The target was a helix-turn-helix transcriptional regulator from the Terrabacteria group, possibly a single domain of the full protein.

Target sequence: MHYGQVIKAKRQAQSLSSQKLADILGINRSALCLYETGKRNVSKNHAKIMENYINGRYDIAIRDMLLSNLRKKYEHLTGRKGLEFWE

Starting 94-residue minibinder: NKLRKLVEELIDIIKEKLNIMGLEYELDYEFEDEGDEYVLELFIVIYNQFDKAKEVREIVEEEKEKLKKKYKISEEDIDNFIFTLPILFRKVAQ

The site spanned two parts of the target. One was largely polar and basic, comprising helical K8, R11, Q12, S18, K20 and R29 and the S15–S17 loop. The other included helical L70, K73, Y74, L77 and T78, followed by a loop running through R80 to E87. All structures and binding effects described here were computed, not measured, and may be mistaken.

## Trial 1: E30G, F89L

Binder E30 formed a salt bridge with target K73, and binder F89 lay against target W86. Replacing both was expected to leave affinity about the same, so the starting design was kept. G30 had no steady contact, and L89 only grazed target E84 and F85. A new hydrogen bond from binder E34 to target S17 may have offset the losses.

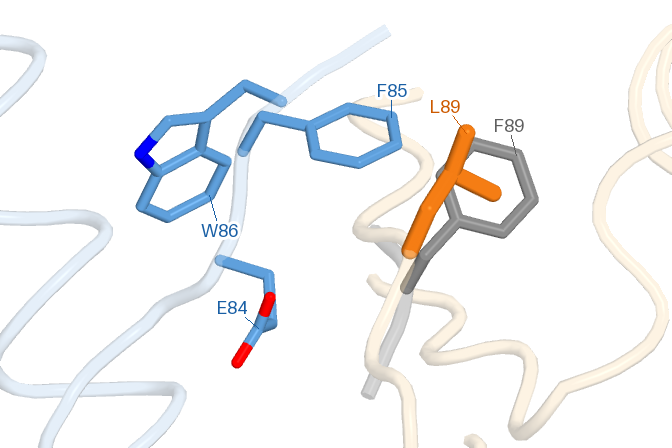
F89L, with the old side chain gray, the new one orange, and target E84, F85 and W86 blue. These views use one predicted model apiece and draw its polar contacts as dashes; a bond that most other predictions lack is treated as absent in the text.

## Trial 2: P86H

P86, in the binder's third strand, rested on target L70. Histidine was expected to enhance affinity and was carried forward. It kept that contact, while binder D28 replaced binder E41 in a salt bridge to target K73, and binder V39 and V45 reached target S17 and L77, respectively. Removing proline, which lacks a backbone NH, may have improved the strand's geometry.

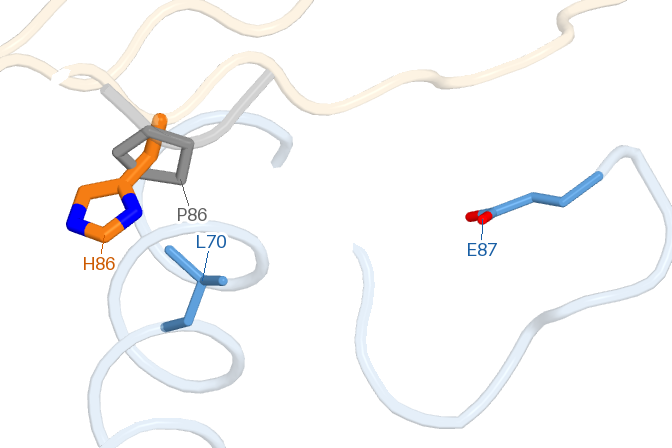
P86H beside target L70 and E87.

## Trial 3: E34Q, Y47L

Binder loop residue E34 paired with target R29, and binder Y47 touched target T78. Predicted affinity was essentially unchanged, and neither replacement was kept. Q34 scarcely reached R29 and L47 had no steady partner, suggesting that both original contacts were dispensable.

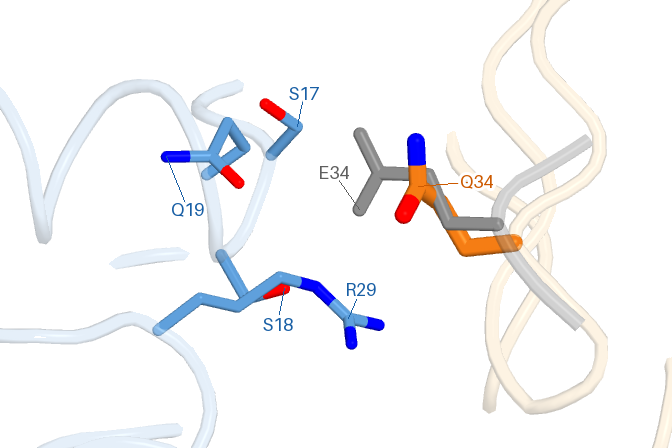
E34Q with target S17, S18, Q19 and R29.

## Trial 4: I82L, R90Y

In the binder's third strand, I82 touched target S15, while R90 hydrogen-bonded to target Y74 and lay against target T78 and R80. The pair of replacements was expected to enhance affinity and entered the best design so far. L82 spread across target Q12 and S15–S17, and Y90 contacted target Y74 and R80. Broader packing, relief of repulsion between the two arginines, or both could have been responsible.

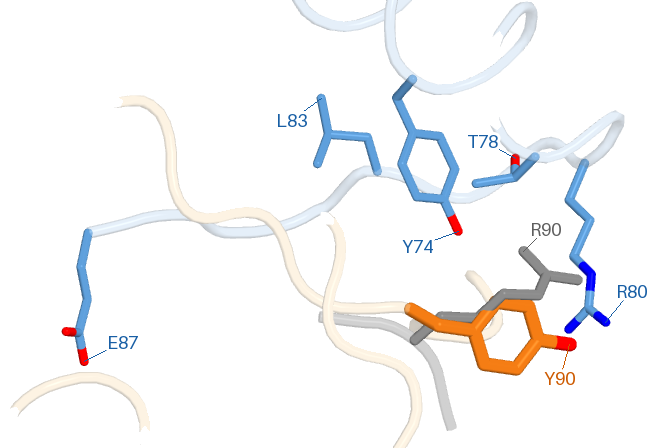
R90Y among target Y74, T78, R80 and L83.

## Trial 5: F43Y

F43, in the binder's second strand, sat against target L70 and K73. No appreciable change in affinity was expected, and phenylalanine stayed. Tyrosine touched the same residues, its hydroxyl apparently adding little.

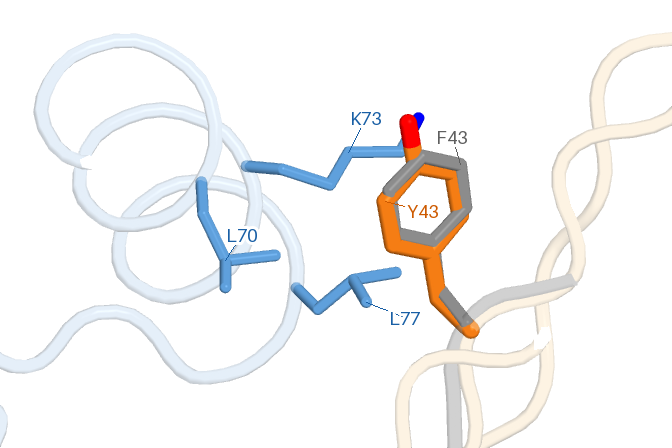
F43Y with target L70, K73 and L77.

## Trial 6: L82P, A93N

Binder L82 covered target Q12 and S15–S17, whereas binder A93 had no steady contact. The replacements were expected to reduce affinity greatly and were discarded. The complex could not be modelled reliably. Proline may have distorted the third strand, although its effect was not separated from that of A93N.

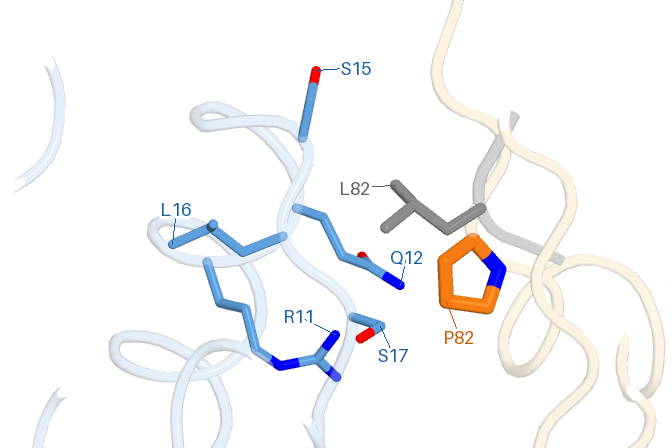
L82P beside target Q12, S15, L16 and S17.

## Trial 7: E34M, F43Y, K54E, F89L

On the binder, E34 touched target R29, F43 touched target L70 and K73, and F89 touched target W86; K54 had no steady partner. Together the replacements were expected to enhance affinity, and all four were carried forward. M34 and Y43 kept the earlier contacts, E54 made none, and L89 brushed target F85 and E87. Binder E37 gained a salt bridge to target R29 and contact with target S18, while binder E26 regained target L77. Removing the neighboring acid may have freed R29 for E37, but Q34 had not done so, and no single replacement could be credited.

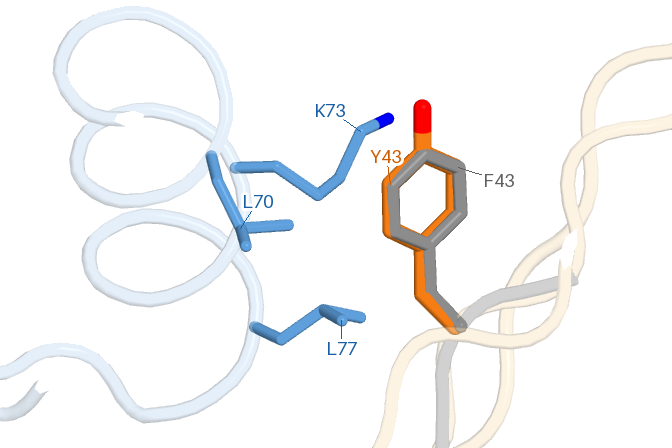
F43Y near target L70, K73 and L77.

## Trial 8: D28P, V45A, Y47L, L82F

Binder D28 paired with target K73 and, with binder V45 and Y47, covered target Y74, L77 and T78. Binder L82 met target S15 and L16. A large reduction in affinity was expected, and the set was dropped. No dependable binding arrangement emerged. A strand proline, smaller side chains facing the helix and a bulkier one facing the loop were all plausible causes.

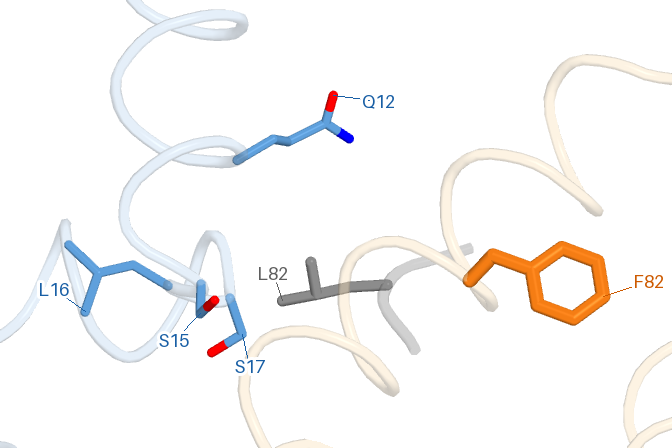
L82F, overlaid on the earlier design's pose, with target Q12, S15, L16 and S17.

## Trial 9: E37Q, D79H

Binder E37 formed salt bridges with target R11 and R29 and hydrogen bonds with target S18. Binder D79 bonded through its backbone to target Q12. This variant was expected to reduce affinity sharply and was not kept. The hydrogen bonds survived but both salt bridges disappeared, pointing to the lost charge at position 37 as the likelier cause.

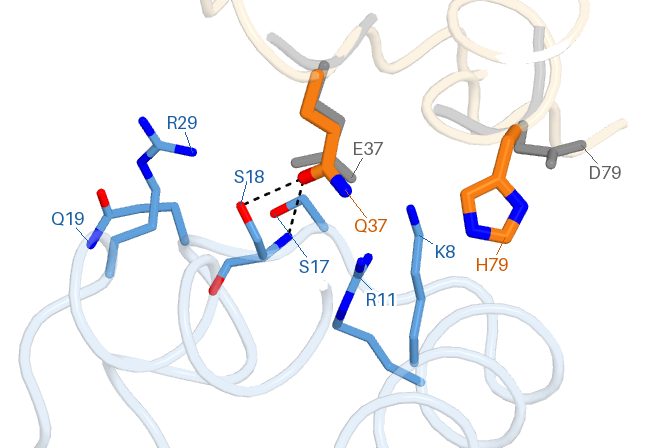
E37Q and D79H with target K8, R11, S18 and R29.

## Trial 10: L82I, L88M

Binder L82 lay on target S15 and L16, and binder L88 on target Y74 and F85. The replacements were expected to reduce affinity, so both leucines stayed. I82 touched target Q12 and S15 but missed L16, M88 retained only Y74, and binder E37 lost its bridge to target R29. Side-chain shape thus seemed to matter beyond hydrophobicity alone.

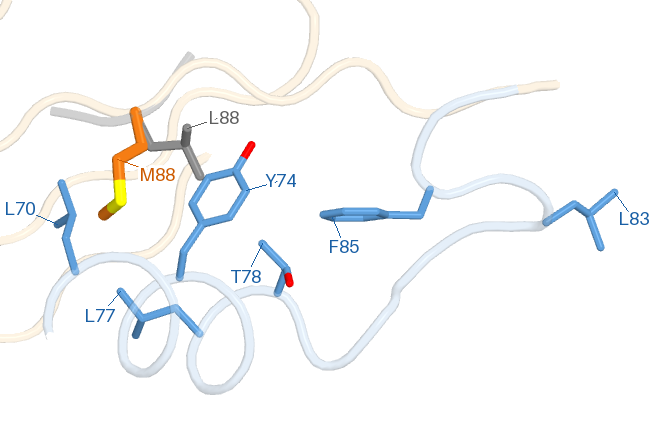
L88M among target L70, Y74, L83 and F85.

## Trial 11: N80L, I87Y

N80, in the binder's third helix, hydrogen-bonded to target K8, while binder I87 only skimmed target Y74 and E87. Predicted affinity fell steeply, and the pair was rejected. L80 lost the bond, as expected for a nonpolar side chain, and Y87 made only marginal contacts. The binder shifted, with its E26 and V45 leaving target L77. Either the missing bond or the added bulk could have displaced it.

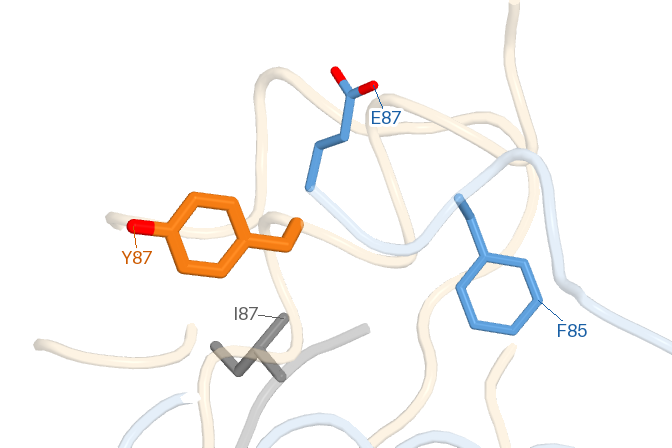
I87Y, with the old binder overlaid on the new pose, near target F85 and E87.

## Trial 12: D28F, E37D, Y47T, L89N

Binder D28 and E37 supplied salt bridges to target K73 and to target R11 and R29, respectively. Binder Y47 touched target T78, and binder L89 grazed target F85 and E87. The combination was expected to reduce affinity greatly and was set aside. The binder could not be placed with confidence. Losing one acid and shortening another may have disrupted charge pairing in both parts of the site.

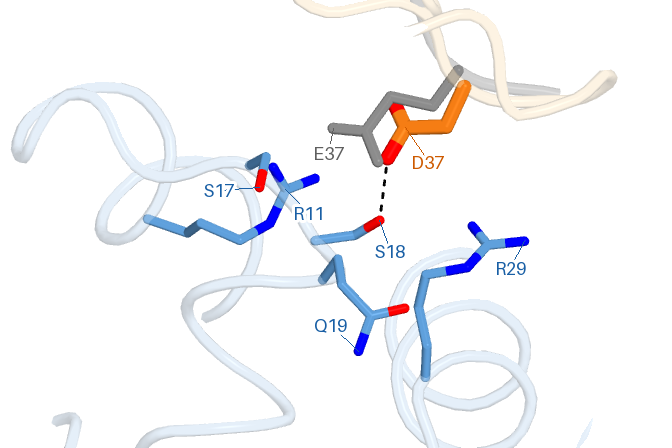
E37D with target R11, S17, S18 and R29.

## Trial 13: E41F, I87K

Both binder residues made only light contact, E41 with target S15 and I87 with target Y74 and E87. Replacing them was expected to reduce affinity severely, and the best design so far stood. No reliable complex was obtained, and the earlier contacts did not explain so large an effect.

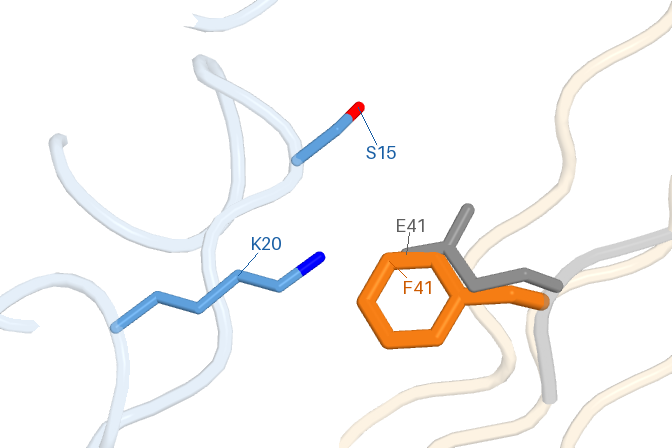
E41F beside target S15 and K20.

## Trial 14: L88Y, L89Y

Binder L88 rested against target Y74 and F85, while binder L89 brushed target F85 and E87. The two tyrosines were expected to reduce affinity and were not retained. Y88 contacted target L70 and Y74 and hydrogen-bonded to the L70 backbone, but Y89 had no steady partner. The new bond apparently did not compensate for losses that included contact with target F85.

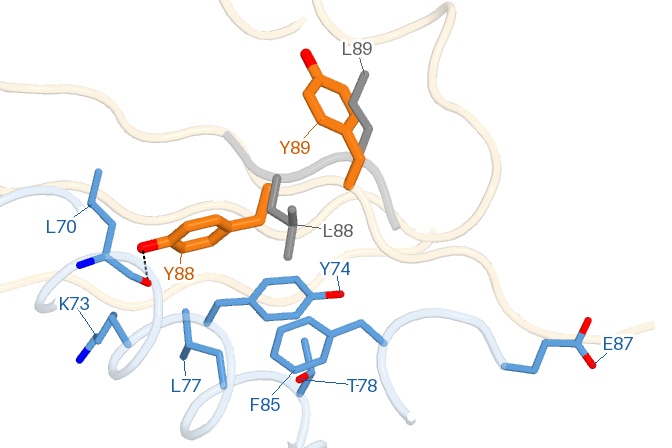
L88Y and L89Y with target L70, Y74, F85 and E87.

## Trial 15: L82I, Y90W

Binder L82 contacted target S15 and L16, and binder Y90 contacted target R80 and L83. A large reduction in affinity was predicted, and neither replacement was kept. W90 had the same partners as tyrosine, but I82 lost target L16 and binder E37 lost its bridge to target R29. Both losses had accompanied L82I in trial 10, implicating isoleucine, although tryptophan's bulk may have added to the cost.

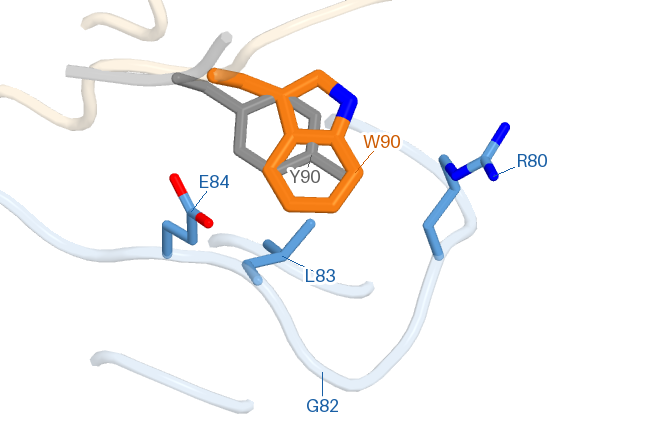
Y90W near target R80, G82, L83 and E84.

## Trial 16: E24K, E26I

In the binder's first strand, E24 had no steady contact and E26 lay against target L77. These replacements were expected to enhance affinity, and both were adopted. K24 remained without a partner, and I26 kept the contact with L77. The backbone of binder K91 gained a hydrogen bond to target R80, while binder Y47 left target T78. Isoleucine plausibly suited both the strand and the facing leucine better than glutamate, though it was not tested alone.

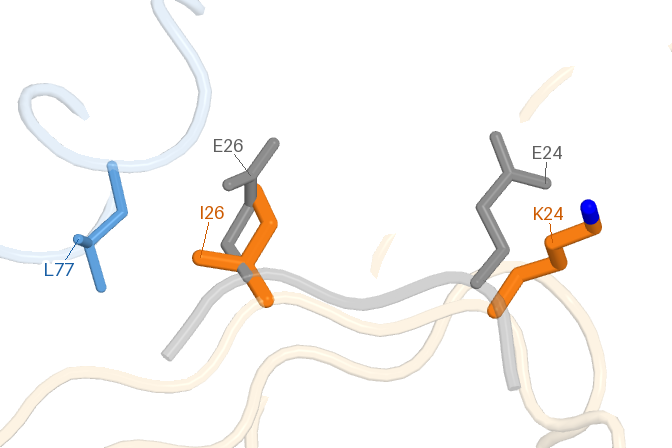
E26I and E24K with target L77.

## Trial 17: D36L, E37L

Binder D36 and E37 both paired with target R29, and E37 also engaged target R11, S17 and S18. The double replacement was expected to reduce affinity greatly and was discarded. The binder's placement became uncertain, probably because leucine side chains could supply neither salt bridges nor hydrogen bonds to this polar patch.

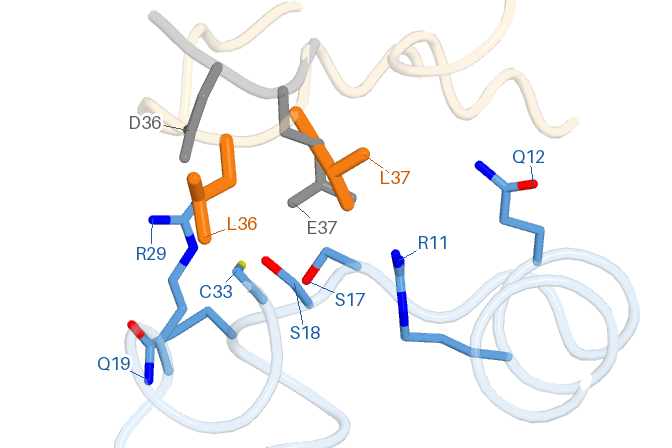
E37L and D36L, overlaid on the earlier design's pose, with target R11, S17, S18 and R29.

## Trial 18: E37K, E41D, Y43F, H86N

Binder E37 bridged target R11 and R29, and binder E41 skimmed target S15 and K20. Binder Y43 and H86 shared target L70, with Y43 also touching target K73. Expected affinity was much reduced, and the set was rejected. No trustworthy arrangement was found. Lysine facing two arginines was a likely cause, although the other replacements could have contributed.

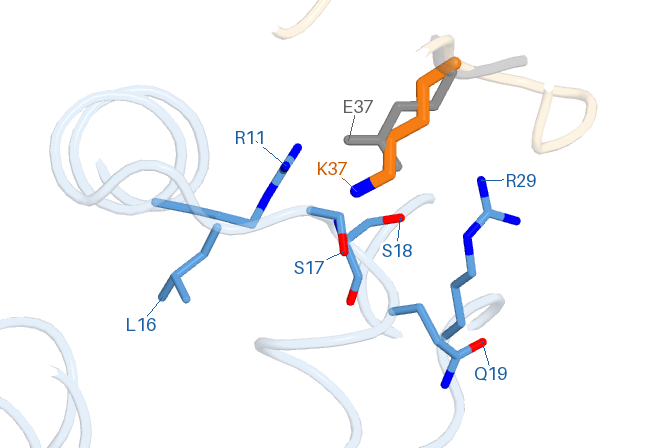
E37K, overlaid on the earlier design's pose, with target R11, S18 and R29.

## Final design and target preferences

The best design overall came from trial 16 and carried E24K, E26I, E34M, F43Y, K54E, I82L, P86H, F89L and R90Y. Its interface was modelled with confidence, and the accumulated replacements were expected to enhance affinity greatly over the start.

Final sequence: NKLRKLVEELIDIIKEKLNIMGLKYILDYEFEDMGDEYVLELYIVIYNQFDKAEEVREIVEEEKEKLKKKYKISEEDIDNFLFTLHILLYKVAQ

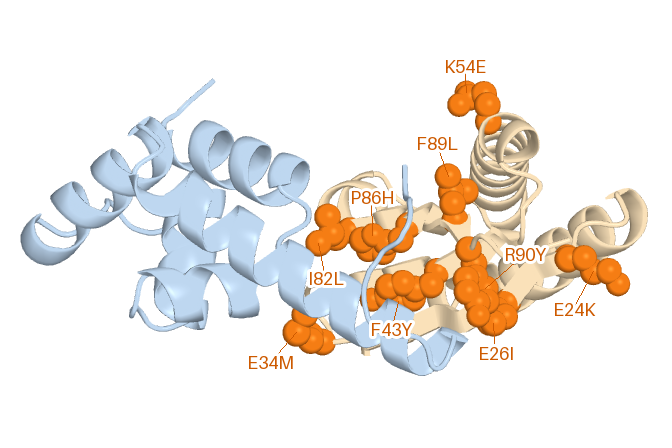
The final complex, with the target pale blue, the binder pale orange, and side chains differing from the start as orange spheres.

The predictions favored a binder that met the target's basic residues with acids. Glutamate at binder position 37 bridged target R11 and R29 and hydrogen-bonded to target S18, supported by binder D36 at R29. Every variant that replaced it fared far worse, although each carried other changes. Binder D28 and E30 paired with target K73, binder N80 bonded to target K8, and leucine at position 82 appeared to fit the target's S15–S17 loop better than isoleucine.

Against the target helix spanning L70 to T78, the predictions favored a sheet bearing nonpolar and aromatic side chains: binder I26, V45, H86, L88 and Y90, with tyrosine or phenylalanine at position 43. The backbones of binder L89 and K91 added hydrogen bonds to target F85 and R80, respectively. Only P86H was isolated as a gain. Largely on the evidence of combined replacements, the predictions disfavored proline in the strands, neutralizing, shortening or reversing the acid at position 37, replacing N80 or I87, and larger aromatics at positions 88 and 90.